# Side-chain changes in a minibinder against a Pedobacter DUF4476 protein

The target was a DUF4476 domain-containing protein from Pedobacter.

Target sequence: MKGSFLFLGTILCLSSCIRIGSKKELVINSVPAASSSHLNLTAVSEEELFHIACFNNDTALVKIAVAKLTEQENLFHVACFNTQVTIRKIAVDKLKDESNLFHIAVFDKDAATRKLAVSKINNALHLNHIIANEQDGEIRKLAQNQLQQN

Starting binder sequence: DEEEEIEEVEEEIEEAEEEMEEIIDELKASDVDEEIAENMKKFVRFTKFIAKEQSPKDKLKMLRALRDDTRRVTPKMGKELLKEEEEEEEDDDD

The two are predicted to dock like this:
């Protein structure tokens, strides 16, 4: 009942879910296309913030949602998959786990996003791997600097 | 239609996962490469779990993104493995 019921309500909102909740529009309709630009995200759950971050097309709204995300797994997903560099960098800036940061540092296709991730890495094994494999010379120098400061 | 596309993408993801698993099994000497692979496996499992509860349209979008990222990442992991093998062969050349 829990997650499945909540996701089912979310799905119905995407397809015009006027029946469900019959009317907790603030809860169920917080994501409807008709009102997304007018949403008050202060009352939105982490799950709803994550859905906005993954699927909403309004970049300004997505930025707000990602800025409010707190779960590291959700932030990592956004950092890996969001198509806009600016959104990915917001998520990367909020990442704390070096394993996740290291994944971004190795694989993100945008050099500035990789550089941001490297700036937050302190583990010498991670930094040495980056120095050995990164093709961008500025990122390699950054990793070398991080080693000297640790 | 969307359901057929979902099945096709899910098969492509499983194929990419199998290739990634083979590379992971070869990454014995590097804790860093194993860490990368384990993190990717957790990410794939998490994404599939969330996708199950989405509408068919959102599920397809999420699974396509997962497929594309997995396909992009897997060859990079294989390159790192081949690079390590080349270095070992050069060191063994007397």
């Amino acid at each position: 009942m829990k997650g499945s019921f909540l996701f089912l309500g979310t799905i119905l909102c995407l397809s015009s879910c006027i029946r469900i909740g019959s009317k907790k529009e603030l809860v169920i309709n917080s994501v409807p296309a008709a009102s997304s630009s007018h949403l008050n995200l202060t009352a939105v759950s982490e799950e709803e913030l994550f859905h906005i971050a993954c699927f909403n097309n309004d970049t300004a709204l997505v930025k707000i949602a990602v800025a409010k995300l707190t779960e590291q797994e959700n932030l990592f997903h956004v950092a890996c998959f969001n198509t806009q560099v600016t959104i990915r960098k917001i998520a990367v800036d909020k990442l704390k786990d070096e394993s996740n940061l290291f994944h971004i540092a190795v694989f993100d296709k945008d050099a500035a996003t990789r550089k941001l991730a490297v700036s937050k890495i302190n583990n010498a094994l991670h930094l040495n791997h980056i120095i050995a494999n990164e093709q961008d010379g500025e990122i390699r120098k950054l990793a070398q600097n991080q080693l000297q400061q640790n | 239609d969307e359901e057929e596309e979902i099945e096709e993408v899910e098969e492509e993801i499983e194929e990419a996962e199998e290739e990634m698993e083979e590379i992971i099994d070869e990454l014995k000497a590097s804790d860093v490469d194993e860490e990368i692979a384990e993190n990717m496996k957790k990410f794939v499992r998490f994404t599939k779990f969330i996708a199950k509860e989405q509408s068919p349209k959102d599920k397809l979008k999420m699974l396509r993104a997962l497929r594309d990222d997995t396909r992009r990442v897997t060859p990079k992991m294989g390159k790192e493995l081949l690079k390590e093998e080349e270095e070992e062969e050069e060191d063994d050349d007397d």

Nothing here was measured in an experiment: all structures and binding effects were predicted by computation.

## Round 1: D58L + M77I

In the starting design, the first template, binder D58 hydrogen-bonded to target H51 and lay against target F55, while binder M77 touched target F107. The pair of changes was predicted to be severely damaging. The variant could not be placed reliably on the target, so its contacts offered no explanation, and neither change could be blamed alone.

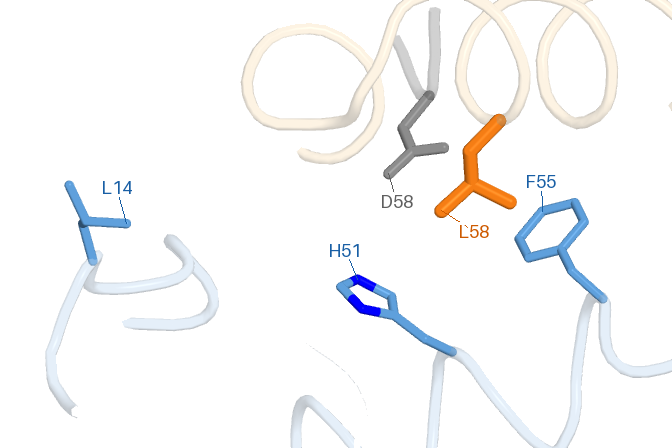
D58L with target L14, H51 and F55; close-ups show the old side chain in gray, the new one in orange and target residues in blue. Here and below, any dashes link polar atoms that lie close in one sampled model; the text goes by what most predictions agree on, which may be fewer bonds.

## Round 2: I36T + E53V

Binder I36 rested against target F102 and F107, whereas E53, further along helix 2, had no stable partner. Predicted binding was far weaker, and no reliable pose emerged. A small, polar threonine may have suited the aromatic patch poorly, but valine at 53 could also have been responsible.

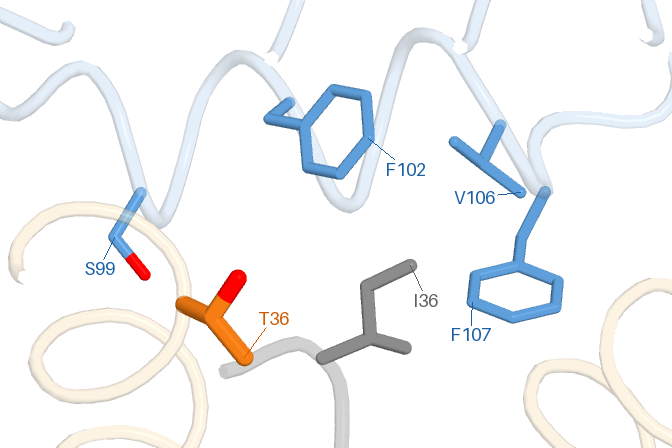
I36T, laid onto the template's pose, with target S99, F102, V106 and F107.

## Round 3: E53K

This change reversed the charge of binder E53, which made no lasting contact with the target. The variant outperformed the starting design in silico and became the template. K53 found no stable partner either, and binder M77 lost its contact with target F107. The contacts did not explain the gain, though longer-range electrostatics may have helped this very acidic binder.

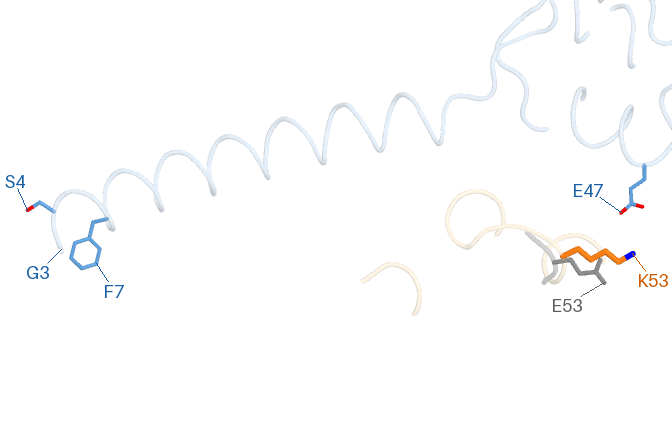
E53K with target G3, S4, F7 and E47.

## Round 4: D58H

Histidine replaced binder D58, which in this template leaned on target F55 from helix 3. The variant was predicted to bind far worse and was dropped. With no dependable pose, the cause remained unclear; the larger ring or the lost charge may have been hard to accommodate in this particular sequence.

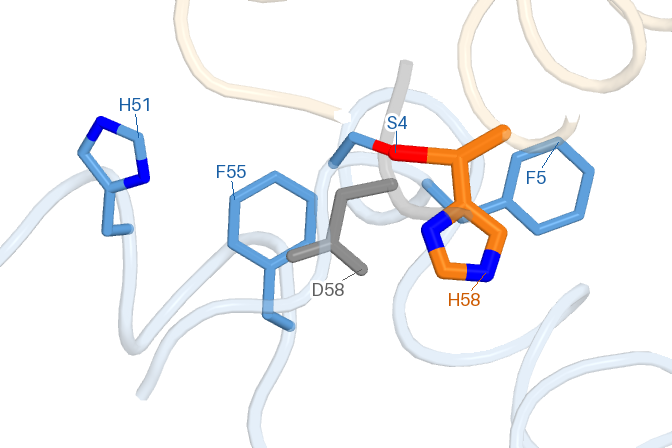
D58H with target S4, F5, H51 and F55.

## Round 5: N39V + K52E + D69H

Binder N39 touched target F76 and hydrogen-bonded to target N100. Binder K52 had no regular partner, and D69 only grazed target H103. Predicted binding was far stronger, and all three changes entered the template.

V39 sat against target F76, S99 and H103, while H69 met target C80 and F81 and hydrogen-bonded to H103. E52 stayed free. Binder M40 and V73 also gained contact with H103, although binder K76 lost a hydrogen bond to the backbone of target V106. Valine and histidine probably covered this aromatic surface better than an amide and a carboxylate, which are costly to strip of water, but no change was tested separately.

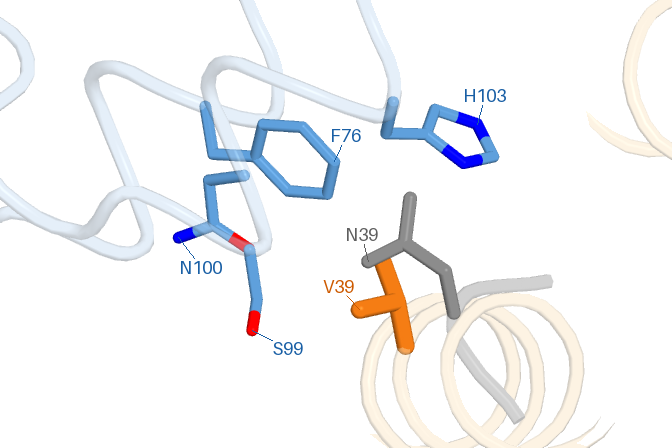
N39V, with the old binder laid onto the new pose, beside target F76, S99, N100 and H103.

## Round 6: K61E + E80V

Binder K61 brushed target C54, F55 and N57, and binder E80, in helix 4, had no persistent contact. The changes were predicted to be tolerated, without benefit, so the template stayed. The pose shifted, with E61 against target F55 and V80 still unengaged. That closer approach to F55 apparently added little.

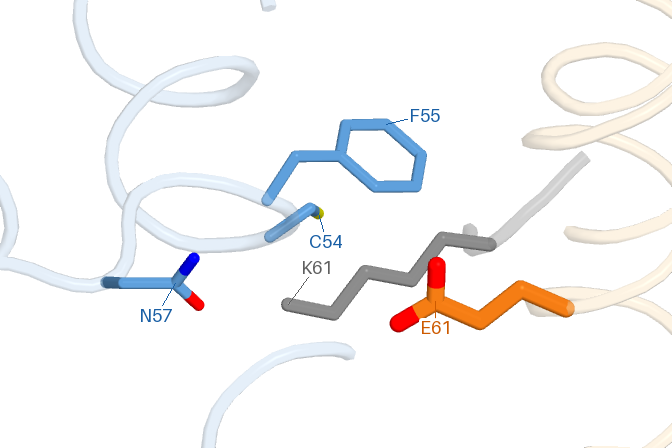
K61E with target C54, F55 and N57.

## Round 7: K28D + S30L + Q54K

Of these binder loop residues, only Q54 engaged the target, hydrogen-bonding to H51 and resting on F55. Predicted binding was essentially unchanged, and the template was kept. K54 preserved both interactions, plausibly because lysine also offers a flexible chain with a hydrogen-bonding tip. D28 and L30 found no partners, while binder T47 and M62 lost touch with target F81 and C54, respectively.

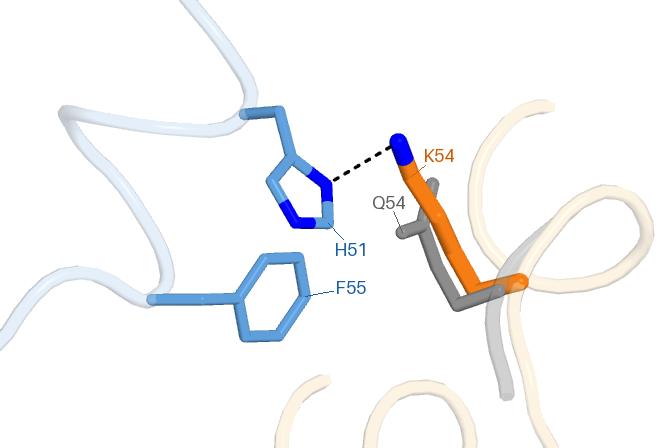
Q54K with target H51 and F55.

## Round 8: I50V + Q54H + K61F

Binder I50 touched target F50, Q54 engaged target H51 and F55, and K61 skimmed target C54, F55 and N57. The variant matched the template in silico and was not adopted. V50 still reached F50, H54 lay against H51 and F55 without the hydrogen bond, and F61 met F55. Binder M62 lost target C54. Added ring contacts may have offset the losses.

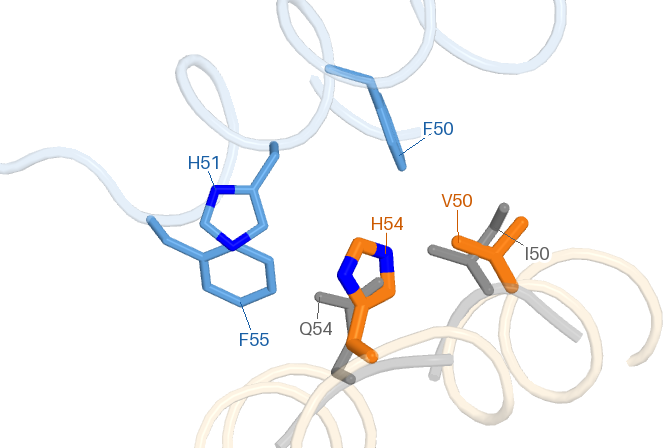
Q54H and I50V with target F50, H51 and F55.

## Round 9: K61E

Binder K61, in glancing contact with target C54, F55 and N57, now changed alone. The variant was predicted to bind about as well as the template, which was retained. E61 again settled against F55, suggesting that the sign of the charge here mattered little.

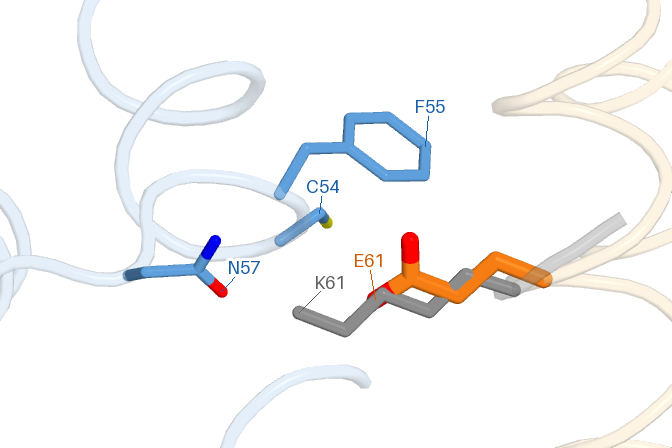
K61E alone, with target C54, F55 and N57.

## Round 10: K53I

In the current template, binder K53 just reached target E47. Isoleucine was predicted to be highly damaging and was rejected.

I53 lay against target F55 in a shifted pose. Binder F43 traded target H77 for H103, and binder F46 traded target E73 for F81. Binder M40 lost H103, while binder K42 gained a hydrogen bond to target N100. A hydrophobic residue at 53 may have drawn helix 2 into a poorer alignment, an idea also compatible with the valine result in round 2.

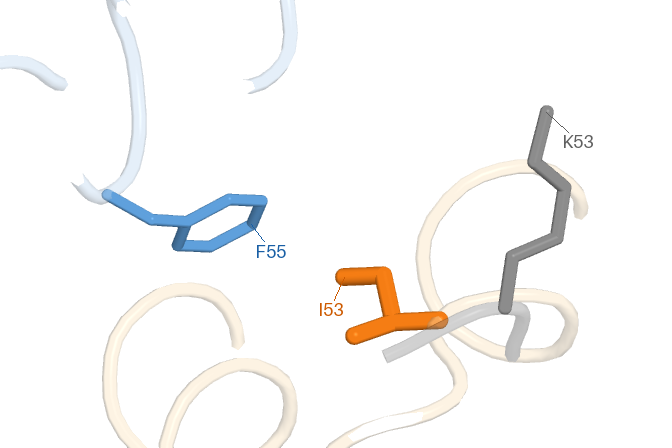
K53I, with the old binder laid onto the new pose, beside target F55.

## Round 11: E35A

Binder E35 lay against target S99 and H126 and hydrogen-bonded to both. The alanine variant underperformed in silico, leaving the template in place. A35 scarcely reached H126, and binder F46 lost target F50. The likely cost was the missing hydrogen bonds, which a methyl group cannot supply.

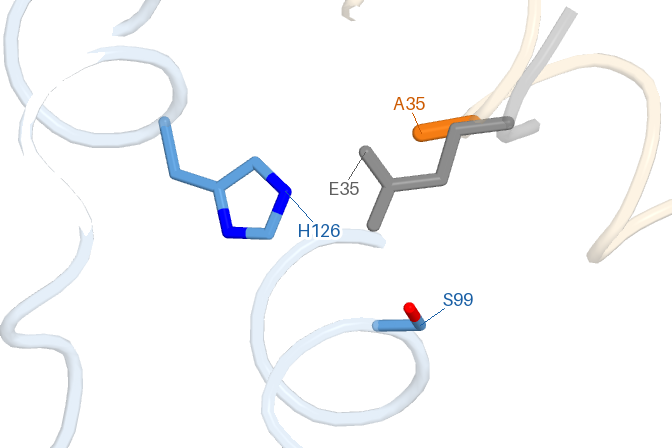
E35A with target S99 and H126.

## Round 12: F43L + D58H

Binder F43 nestled among target F76, H77, C80 and F81, while binder D58 hydrogen-bonded to target H51 and touched F55. Together, the changes were predicted to be advantageous, and both joined the template.

L43 kept F76, C80 and F81 but released H77, and H58 kept only F55. Binder K61 gained a hydrogen bond to the backbone of target C54, while binder T47 and M62 lost target F81 and C54, respectively. D58H alone had greatly weakened predicted binding in round 4, so its effect seemed to depend on context. The smaller leucine, or the changes from round 5, may have let the helices accommodate it.

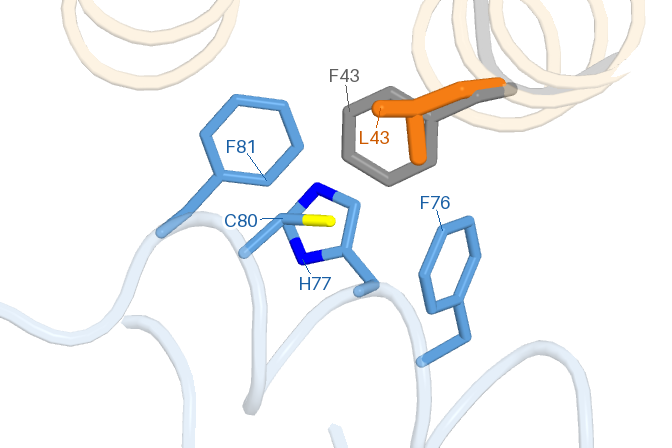
F43L with target F76, H77, C80 and F81.

## Round 13: R45K + K48V

Neither R45 nor K48, both in binder helix 2, contacted the target consistently. Predicted binding stayed level, and the template stood. Although the pose moved, neither new residue engaged the target, which probably explained the indifference.

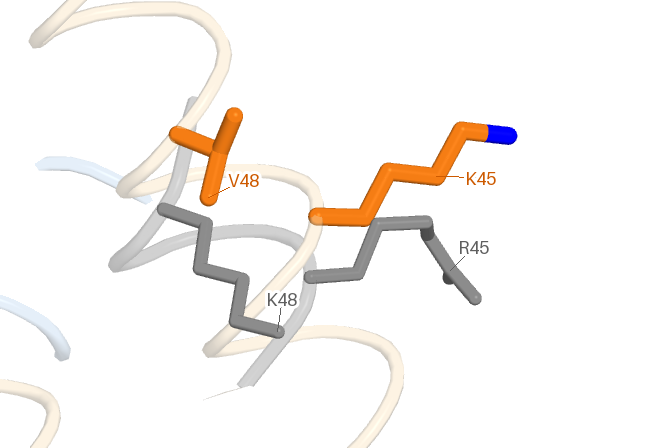
K48V and R45K, with no target residue near enough to draw.

## Round 14: F46V + M62F

Binder F46 spanned target F50, E73, N74 and H77, and binder M62 touched target F55. Predicted to bind worse, this variant was set aside. V46 only grazed E73, whereas F62 spread across target C54, F55 and H77. Binder Q54 lost its hydrogen bond to target H51. Losing the broad ring at 46 was a plausible cause, though crowding by F62 could not be excluded.

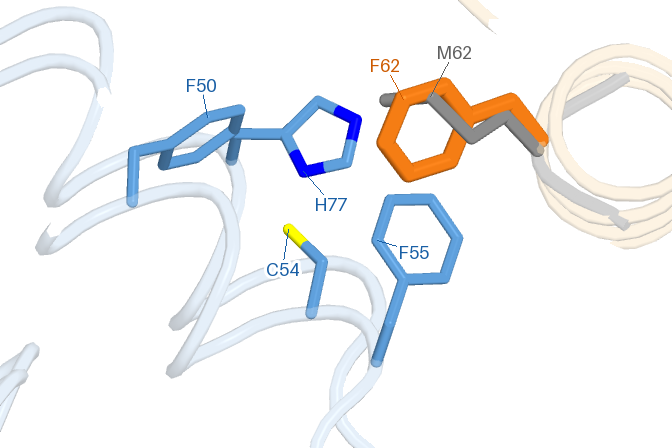
M62F with target F50, C54, F55 and H77.

## Round 15: Q54K

Binder Q54, hydrogen-bonded to target H51 and lying on F55, was this time changed on its own. Lysine was predicted to be tolerated but brought no gain and was not kept. K54 held both interactions and also pressed against H51, suggesting, as in round 7, that either side chain could fill this role.

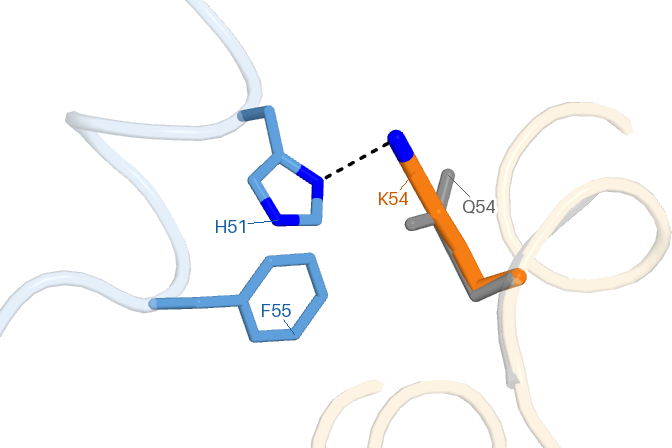
Q54K alone, with target H51 and F55.

## The final design and what the target wants

The best design was the template from round 12, carrying N39V + F43L + K52E + E53K + D58H + D69H. It was predicted to bind far better than the start, with a confidently modelled interface.

Final binder sequence: DEEEEIEEVEEEIEEAEEEMEEIIDELKASDVDEEIAEVMKKLVRFTKFIAEKQSPKHKLKMLRALRDHTRRVTPKMGKELLKEEEEEEEDDDD

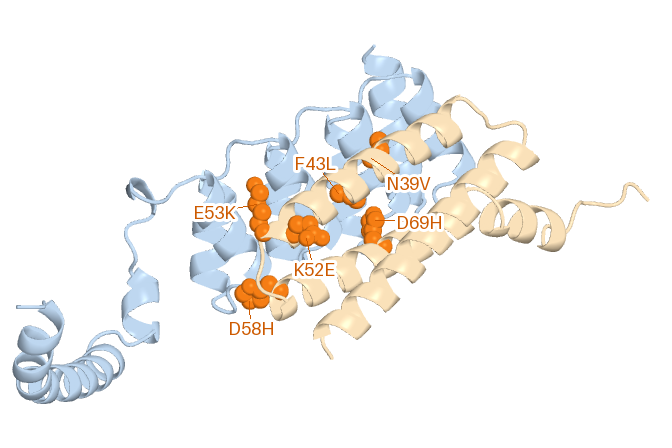
The final complex, with the target in pale blue, the binder in pale orange and side chains that differ from the start as orange spheres.

The predictions favored covering the target's phenylalanine- and histidine-rich face with two largely nonpolar helical surfaces. On binder helix 2, aliphatic V32 and I36 covered target F102, V39 and L43 covered target F76, and I50 joined the aromatic F46 at target F50. On helix 3, M62 met target F55, A65 and L66 met target F81, and V73 and K76 met target F107.

The favored polar groups had specific partners: binder E35 with target S99 and H126, binder H69 with target H103, and glutamine or lysine at binder 54 with target H51. Lysine was preferred at binder 53, while positions 45, 48 and 61 accepted substitutions.

The predictions argued against a hydrophobic residue at binder 53 and against removing the hydrogen bonds at 35. Less certainly, since those changes came in pairs, they discouraged shrinking I36 or F46. Position 58 called for caution, because histidine there was favored only in combination with other changes.